# Reading a minibinder's interface with a sigma factor

The target is a sigma-70 family RNA polymerase sigma factor from an Acidimicrobiales bacterium, possibly just one domain of it. The site is mostly helical, mixing hydrophobic side chains with arginines and aspartates.

Target sequence: MTTPDADEDDRLFAELYPALRRFAAVVAADDLDPDDLLQEAVVRTLRRGPLHRLDAPGPYLRTAMAHLAANHDRQRGRERRAHERIAASNDVGAPPAYPSDLDDLALLSSHDRAVLYLADVERLPLAEVARILGTSTTNARARASRARRRLARTLAQGADR

Starting binder, 63 residues: MKLDEETIRSLLAIIIAVAKESGLDMESTFEEVLELFSGYDKEDLRKLFDEVEKEYDKEEASL

In silico complex, binder last:
């Protein structure tokens, strides 16, 4: 037997799911299953109460996913060192041992990917980005600017060849 | 380990947004995408890149 809370949460989650899943993919990258990340965030949130009773369930779940991914990200040390070498080198003849899409993007932490996705892809105001990520607007702006410059430099270095 | 399509689309969305906002040439950006995703088929990446760029441009026009 379904409860009224479960029915309302099911409808709400169905509306939120497409955007949440895209965000999960951004912050999870290759070593964390985006579906597992989203599911874990939902389970943790439901322990506190129904989704529909949150003031802002979408942002709340994004915050939970960003935190879970950041914790996971700290355990990826070796792959990040390989990615750092690719971005710093711009040397076509001497790539790292296994150049991969994630080694190159691992220059950006899960948090930096989240900031760029929310600010530059979803185009949320920086105040809202900061609220979702649990940081100040000043910090969100600085992180977005730094992450954007780093990525743009990587993209431009390929073009100069 | 290969990424699923939705993950690639999300990463491309970031790349395309940053490239457009930075004034970079989009064909040169695609060439860098080929370098960044070197384990993936070029035709598949081309298709995904074009789809994500269309989505970006569509959202830009609706603002």
């Amino acid at each position: 037997m379904t409860t009224p809370d479960a029915d309302e949460d099911d409808r709400l989650f169905a509306e939120l799911y497409p955007a949440l899943r895209r965000f999960a993919a951004v912050v999870a990258a290759d070593d964390l299953d985006p579906d597992d990340l989203l599911q874990e965030a939902v389970v943790r949130t439901l322990r506190r109460g129904p989704l529909h009773r949150l003031d802002a369930p979408g942002p709340y779940l994004r915050t939970a996913m960003a935190h879970l991914a950041a914790n996971h990200d700290r355990q990826r040390g070796r792959e990040r060192r390989a990615h750092e070498r690719i971005a710093a080198s711009n040397d076509v003849g001497a790539p790292p041992a296994y150049p991969s899409d994630l080694d190159d993007l691992a220059l950006l932490s899960s948090h930096d990917r989240a900031v760029l996705y929310l600010a530059d892809v979803e185009r949320l105001p920086l105040a809202e980005v900061a609220r979702i990520l649990g940081t100040s607007t000043t910090n969100a702006r600085a992180r977005a600017s730094r992450a954007r410059r780093r990525l743009a430099r990587t993209l431009a270095q390929g073009a100069d060849r | 380990m290969k990424l699923d399509e939705e993950t690639i689309r999300s990463l491309l969305a970031i790349i395309i947004a940053v490239a457009k906002e930075s004034g970079l040439d989009m064909e040169s950006t695609f060439e860098e995408v080929l370098e960044l995703f070197s384990g993936y088929d070029k035709e598949d990446l081309r298709k995904l890149f074009d789809e994500v760029e269309k989505e970006y441009d569509k959202e830009e026009a609706s603002l």

All structures and outcomes here come from computed interfaces, with no affinity ever measured. Each round makes substitutions in the parent, the best binder so far, and is judged against it. Contact partners belong to the target unless stated otherwise.

## 1. I15L and E21R

The binder's Ile15 rests on Leu155, while its Glu21 pairs with Arg148 but lies near the like-charged Asp120. What do these substitutions do together?

Prediction: The modelled interaction gets weaker. Leu15 reaches Leu151 as well as Leu155, and the binder's new arginine pairs with Asp120 but faces Arg148. Either substitution could be responsible.

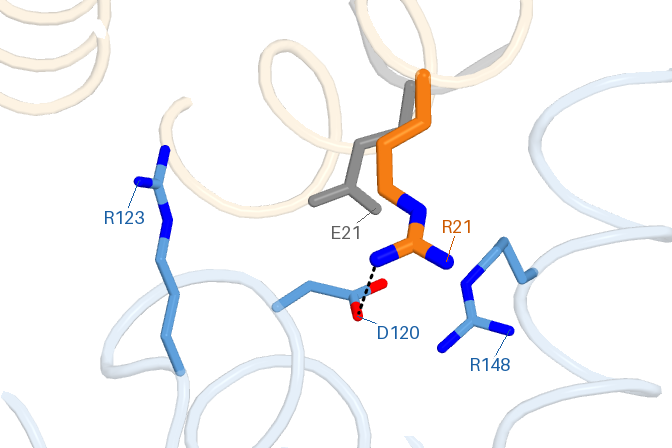
E21R beside the target's Asp120, Arg123 and Arg148, with the old side chain gray, the new one orange and target residues blue. In every panel, a dashed line is a polar contact in that particular model; only those that persist from model to model count as bonds in the text.

## 2. E6K and Y40F

The binder's Glu6 grazes Arg21 and Ala25, and its Tyr40 has no lasting partner. Do such peripheral positions matter?

Prediction: This variant is less likely to bind, by the model. Contacts are essentially unchanged and leave the loss unexplained, though lysine near Arg21 may be unfavorable.

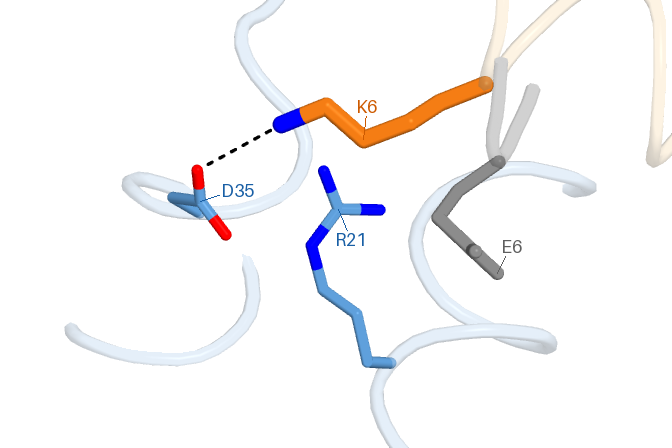
E6K with the target's Arg21 and Asp35.

## 3. E21R

The binder's Glu21 sits between Asp120 and Arg148. What if its charge alone is reversed?

Prediction: The modelled interaction holds steady. Arginine bridges to Asp120 and lies near Arg148, apparently exchanging one mix of attraction and repulsion for another. This points toward I15L, alone or in combination, as the trouble in round 1. The parent stays.

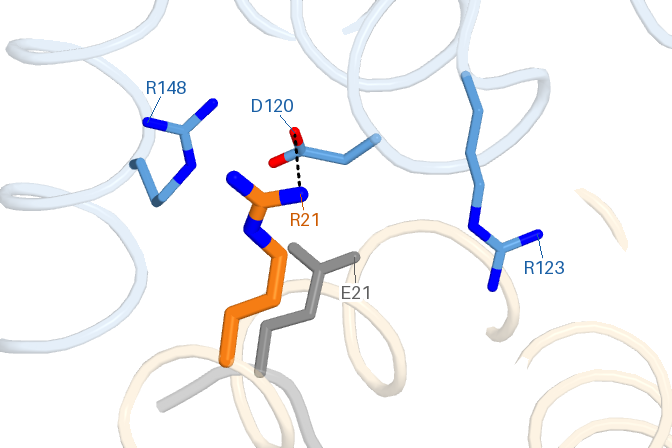
E21R with the target's Asp120, Arg123 and Arg148.

## 4. E60H

In the binder's third helix, Glu60 forms a salt bridge with Arg123. How does histidine compare?

Prediction: Binding is about as likely, by the model, and the parent stays. His60 lies against Arg123 and hydrogen-bonds to it, perhaps compensating for the lost bridge.

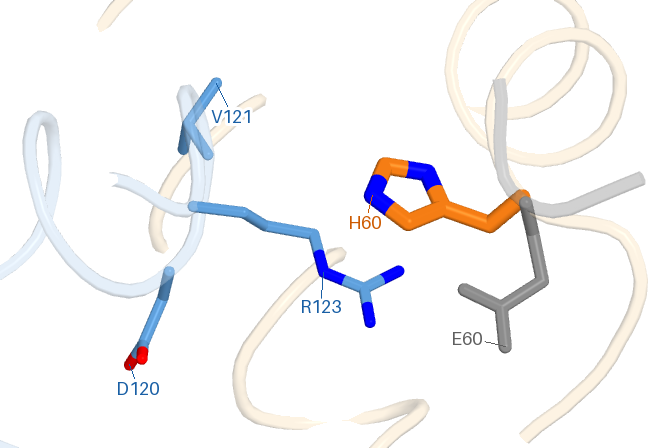
E60H with the target's Asp120, Val121 and Arg123.

## 5. Y40R

The binder's loop residue Tyr40 makes no consistent contact. Does a positive charge change anything?

Prediction: The modelled interaction is much the same, so Tyr40 remains. Arginine finds no steady partner either, suggesting that this position lies outside the interface.

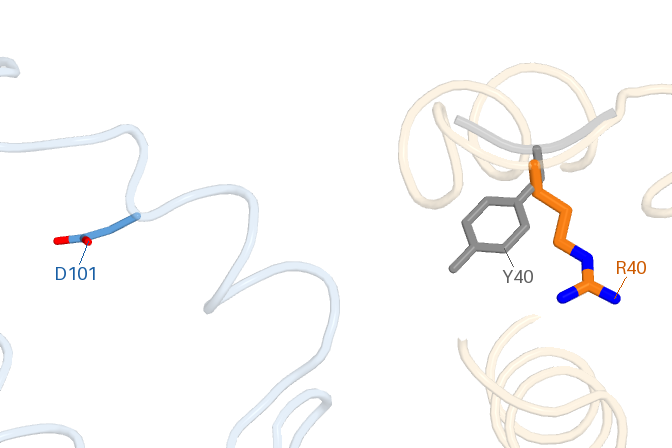
Y40R with the target's Asp101.

## 6. I14L and E32D

The binder's Ile14 packs against Val26, Leu116 and Tyr117. Its Glu32 touches Leu155 and hydrogen-bonds to the Gly158 backbone. What follows from these conservative substitutions?

Prediction: The model finds binding less likely. Leu14 keeps only Leu116, while the shorter Asp32 gains a bridge to Arg161 but loses Gly158. Either loss might account for the result.

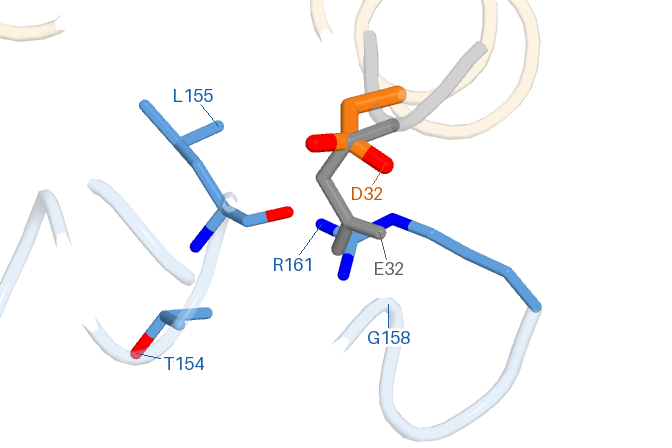
E32D with the target's Thr154, Leu155, Gly158 and Arg161.

## 7. L3K

Near the binder's amino terminus, Leu3 leans on Leu102. What happens when lysine replaces it?

Prediction: The modelled interaction gets stronger, and this design becomes the parent. Lys3 forms a salt bridge with Asp30, which seems worth more than the hydrophobic contact it gives up.

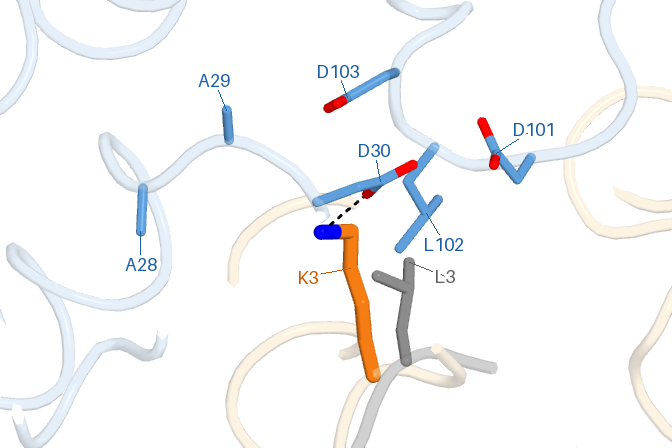
L3K with the target's Asp30, Asp101, Leu102 and Asp103.

## 8. I8F and S10W

The binder's Ile8 has no regular partner, and its Ser10 brushes Arg22, Val26 and Tyr117. How do aromatic rings fare?

Prediction: Binding becomes less likely, by the model. Trp10 packs against those same neighbors and Phe8 finds none, while the binder's Lys3 loses Asp30. Added bulk may shift the helix, though neither substitution is isolated.

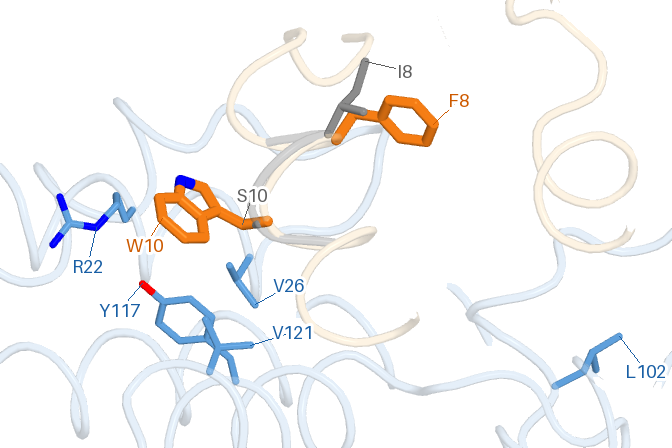
S10W and I8F with the target's Arg22, Val26, Leu102, Tyr117 and Val121.

## 9. K3E

The binder's Lys3 pairs with Asp30. Does the sign of its charge matter?

Prediction: The modelled interaction weakens. Glu3 has no stable contact, supporting the inference that this position benefits from a positive charge opposite Asp30.

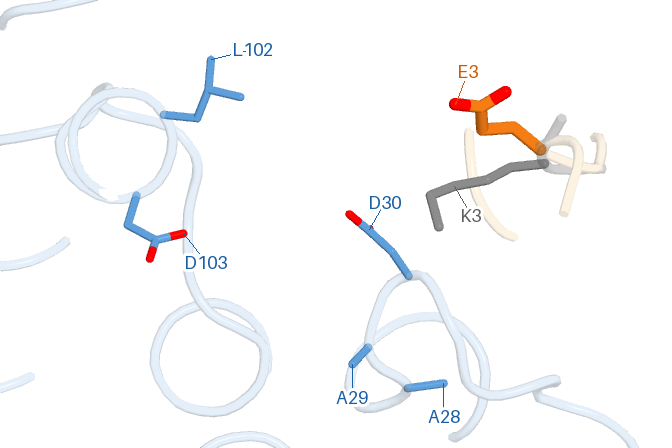
K3E with the target's Asp30, Leu102 and Asp103.

## 10. T7I and L36I

The binder's Thr7 rests on Ala25, and its Leu36 skims Asp104 and Leu105. What does isoleucine do at both positions?

Prediction: The result is a weaker modelled interaction. Ile7 touches Leu102 and Ile36 packs against Leu105, but the binder's Lys3 and Asp4 lose their bridges to Asp30 and Arg21. The new packing may not repay those losses.

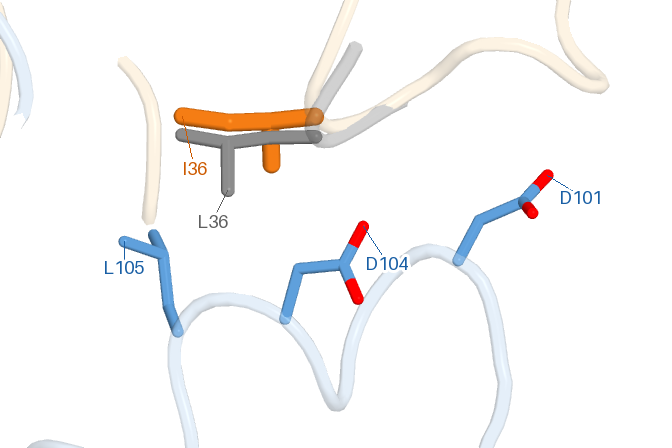
L36I with the target's Asp101, Asp104 and Leu105.

## 11. I14V and L63Q

In this parent, the binder's Ile14 contacts Leu116 and Tyr117, and its terminal Leu63 lies against Arg123. What comes of shortening one and making the other polar?

Prediction: This design is more likely to bind, by the model, and becomes the parent. Val14 adds Val26 and Val121, while Gln63 only grazes Arg123. The binder's Thr7 also gains a hydrogen bond to Arg21. Valine may let the helix settle more snugly, but the credit belongs to the pair.

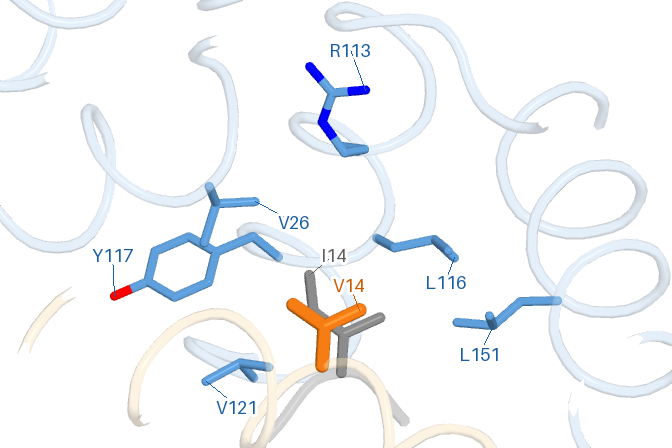
I14V with the target's Val26, Leu116, Tyr117 and Val121.

## 12. T7I and S10N

The binder's Thr7 touches Ala25 and hydrogen-bonds to Arg21, while its Ser10 lightly contacts Arg22, Ala25 and Val26. What if both grow?

Prediction: The modelled interaction gets much weaker. Asn10 bonds to the Arg22 backbone, but Ile7 loses Arg21 and barely reaches Ala25. The salt bridges from the binder's Lys3 and Asp4 also disappear, suggesting a disturbed amino-terminal end.

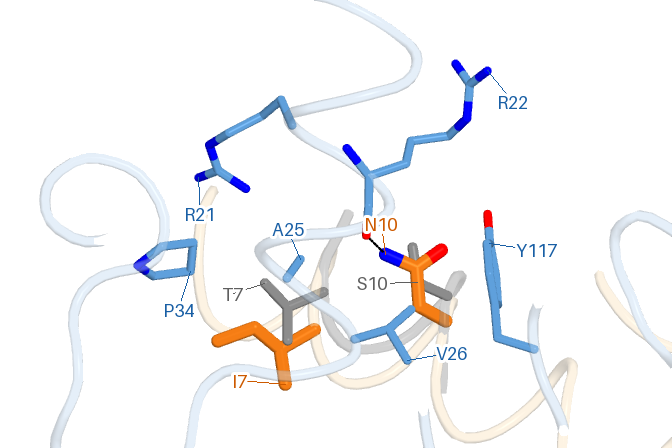
S10N and T7I with the target's Arg21, Arg22, Ala25 and Val26.

## 13. E35R

In the binder's second helix, Glu35 pairs with Arg161. What does reversing this charge do?

Prediction: The model sees little difference, and the parent stays. Arg35 puts a like charge beside Arg161, so the original bridge probably contributes little, perhaps because it is exposed to water.

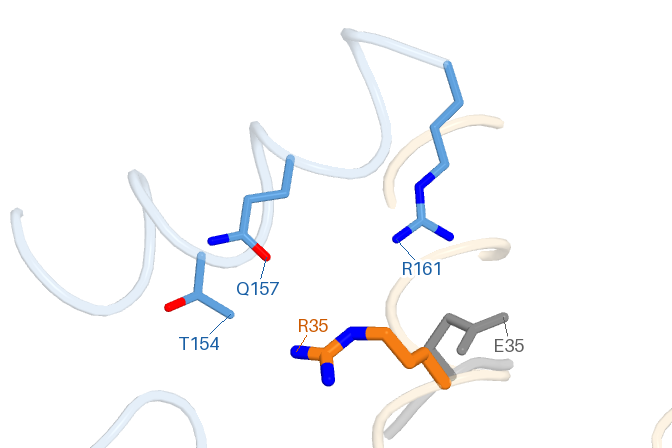
E35R with the target's Thr154, Gln157 and Arg161.

## 14. T7I

The binder's Thr7 engages Arg21 and Ala25. How does isoleucine fare by itself?

Prediction: Binding is far less likely, by the model. Ile7 packs against Arg21, Ala25 and Pro34, yet its side chain cannot hydrogen-bond. The extra packing apparently cannot replace threonine's hydroxyl.

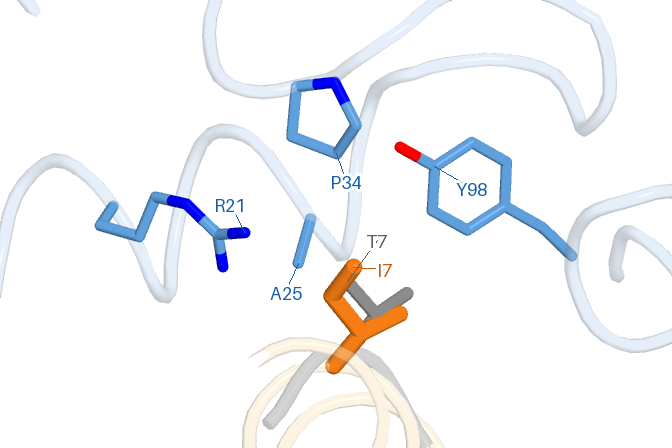
T7I with the target's Arg21, Ala25, Pro34 and Tyr98.

## 15. S10N

The binder's Ser10 only skims Arg22, Ala25 and Val26. What does asparagine do alone?

Prediction: The modelled interaction gets weaker. Asn10 presses against Arg22 and Val26, and the binder's Thr7 loses its bond to Arg21. As with tryptophan, a larger side chain here may unsettle nearby contacts.

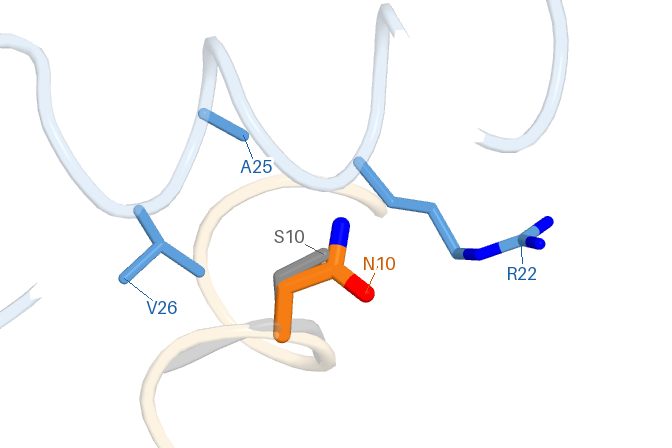
S10N with the target's Arg22, Ala25 and Val26.

## 16. T7V

Valine resembles threonine in shape, with a methyl replacing the hydroxyl. How does it compare with the binder's Thr7 beside Arg21 and Ala25?

Prediction: The modelled interaction weakens sharply. Val7 keeps Ala25 but loses the hydrogen bond to Arg21. With size nearly unchanged, the missing hydroxyl is the likeliest cause.

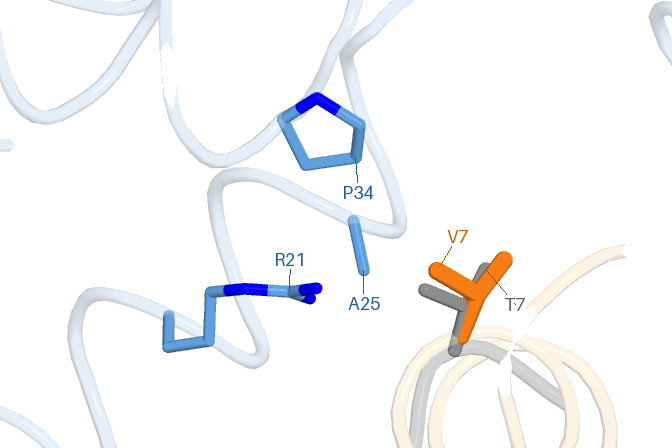
T7V with the target's Arg21, Ala25 and Pro34.

## 17. E60M

The binder's Glu60 bridges to Arg123. What about a nonpolar replacement?

Prediction: The likelihood of binding hardly moves, by the model, and the parent stays. Met60 packs against Arg123. As with histidine, the negative charge appears dispensable.

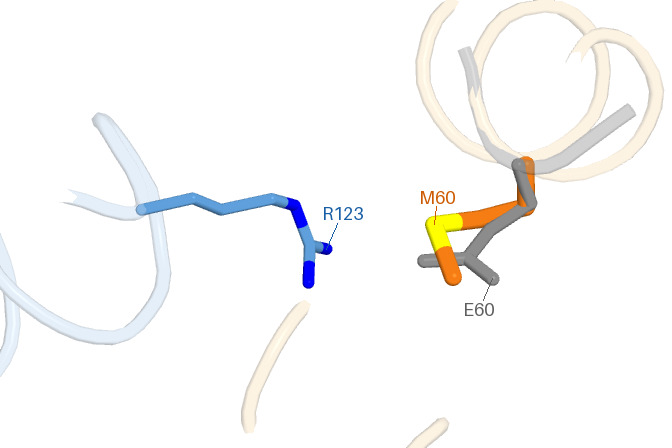
E60M with the target's Arg123.

## What this target wants

The best design comes from round 11 and carries L3K, I14V and L63Q. Its modelled interaction is much stronger than the starting binder's, and its interface is confidently predicted.

Final binder: MKKDEETIRSLLAVIIAVAKESGLDMESTFEEVLELFSGYDKEDLRKLFDEVEKEYDKEEASQ

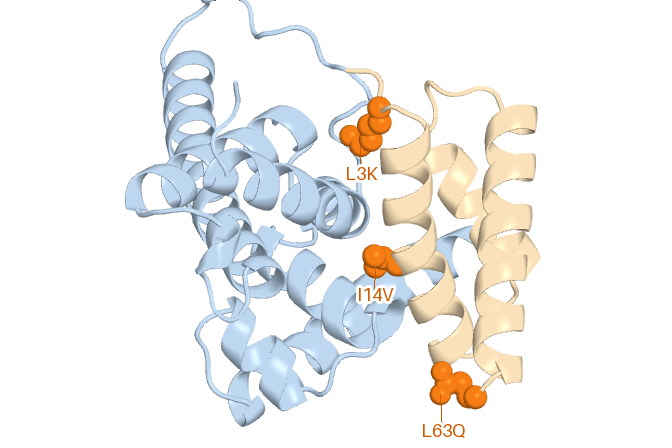
The final complex, with the target pale blue, the binder pale orange and side chains that differ from the start as orange spheres.

The predictions favor polar anchors near the binder's amino terminus: a positive Lys3 facing Asp30, Asp4 paired with Arg21, and especially Thr7, whose hydroxyl bonds to Arg21. They also favor a small serine at binder position 10.

The hydrophobic center places the binder's Val14 among Val26, Leu116, Tyr117 and Val121, although valine's benefit is seen only alongside L63Q. The binder's Ile15, Val18, Leu24 and Thr29 cover the patch around Leu151, Ala152 and Leu155, and its Glu32 reaches the Gly158 backbone. These contacts are not tested individually.

Binder positions 21, 35, 40 and 60 tolerate the single substitutions tried. The predictions argue against a negative charge at position 3, larger side chains at 10 and, most strongly, nonpolar replacements for Thr7.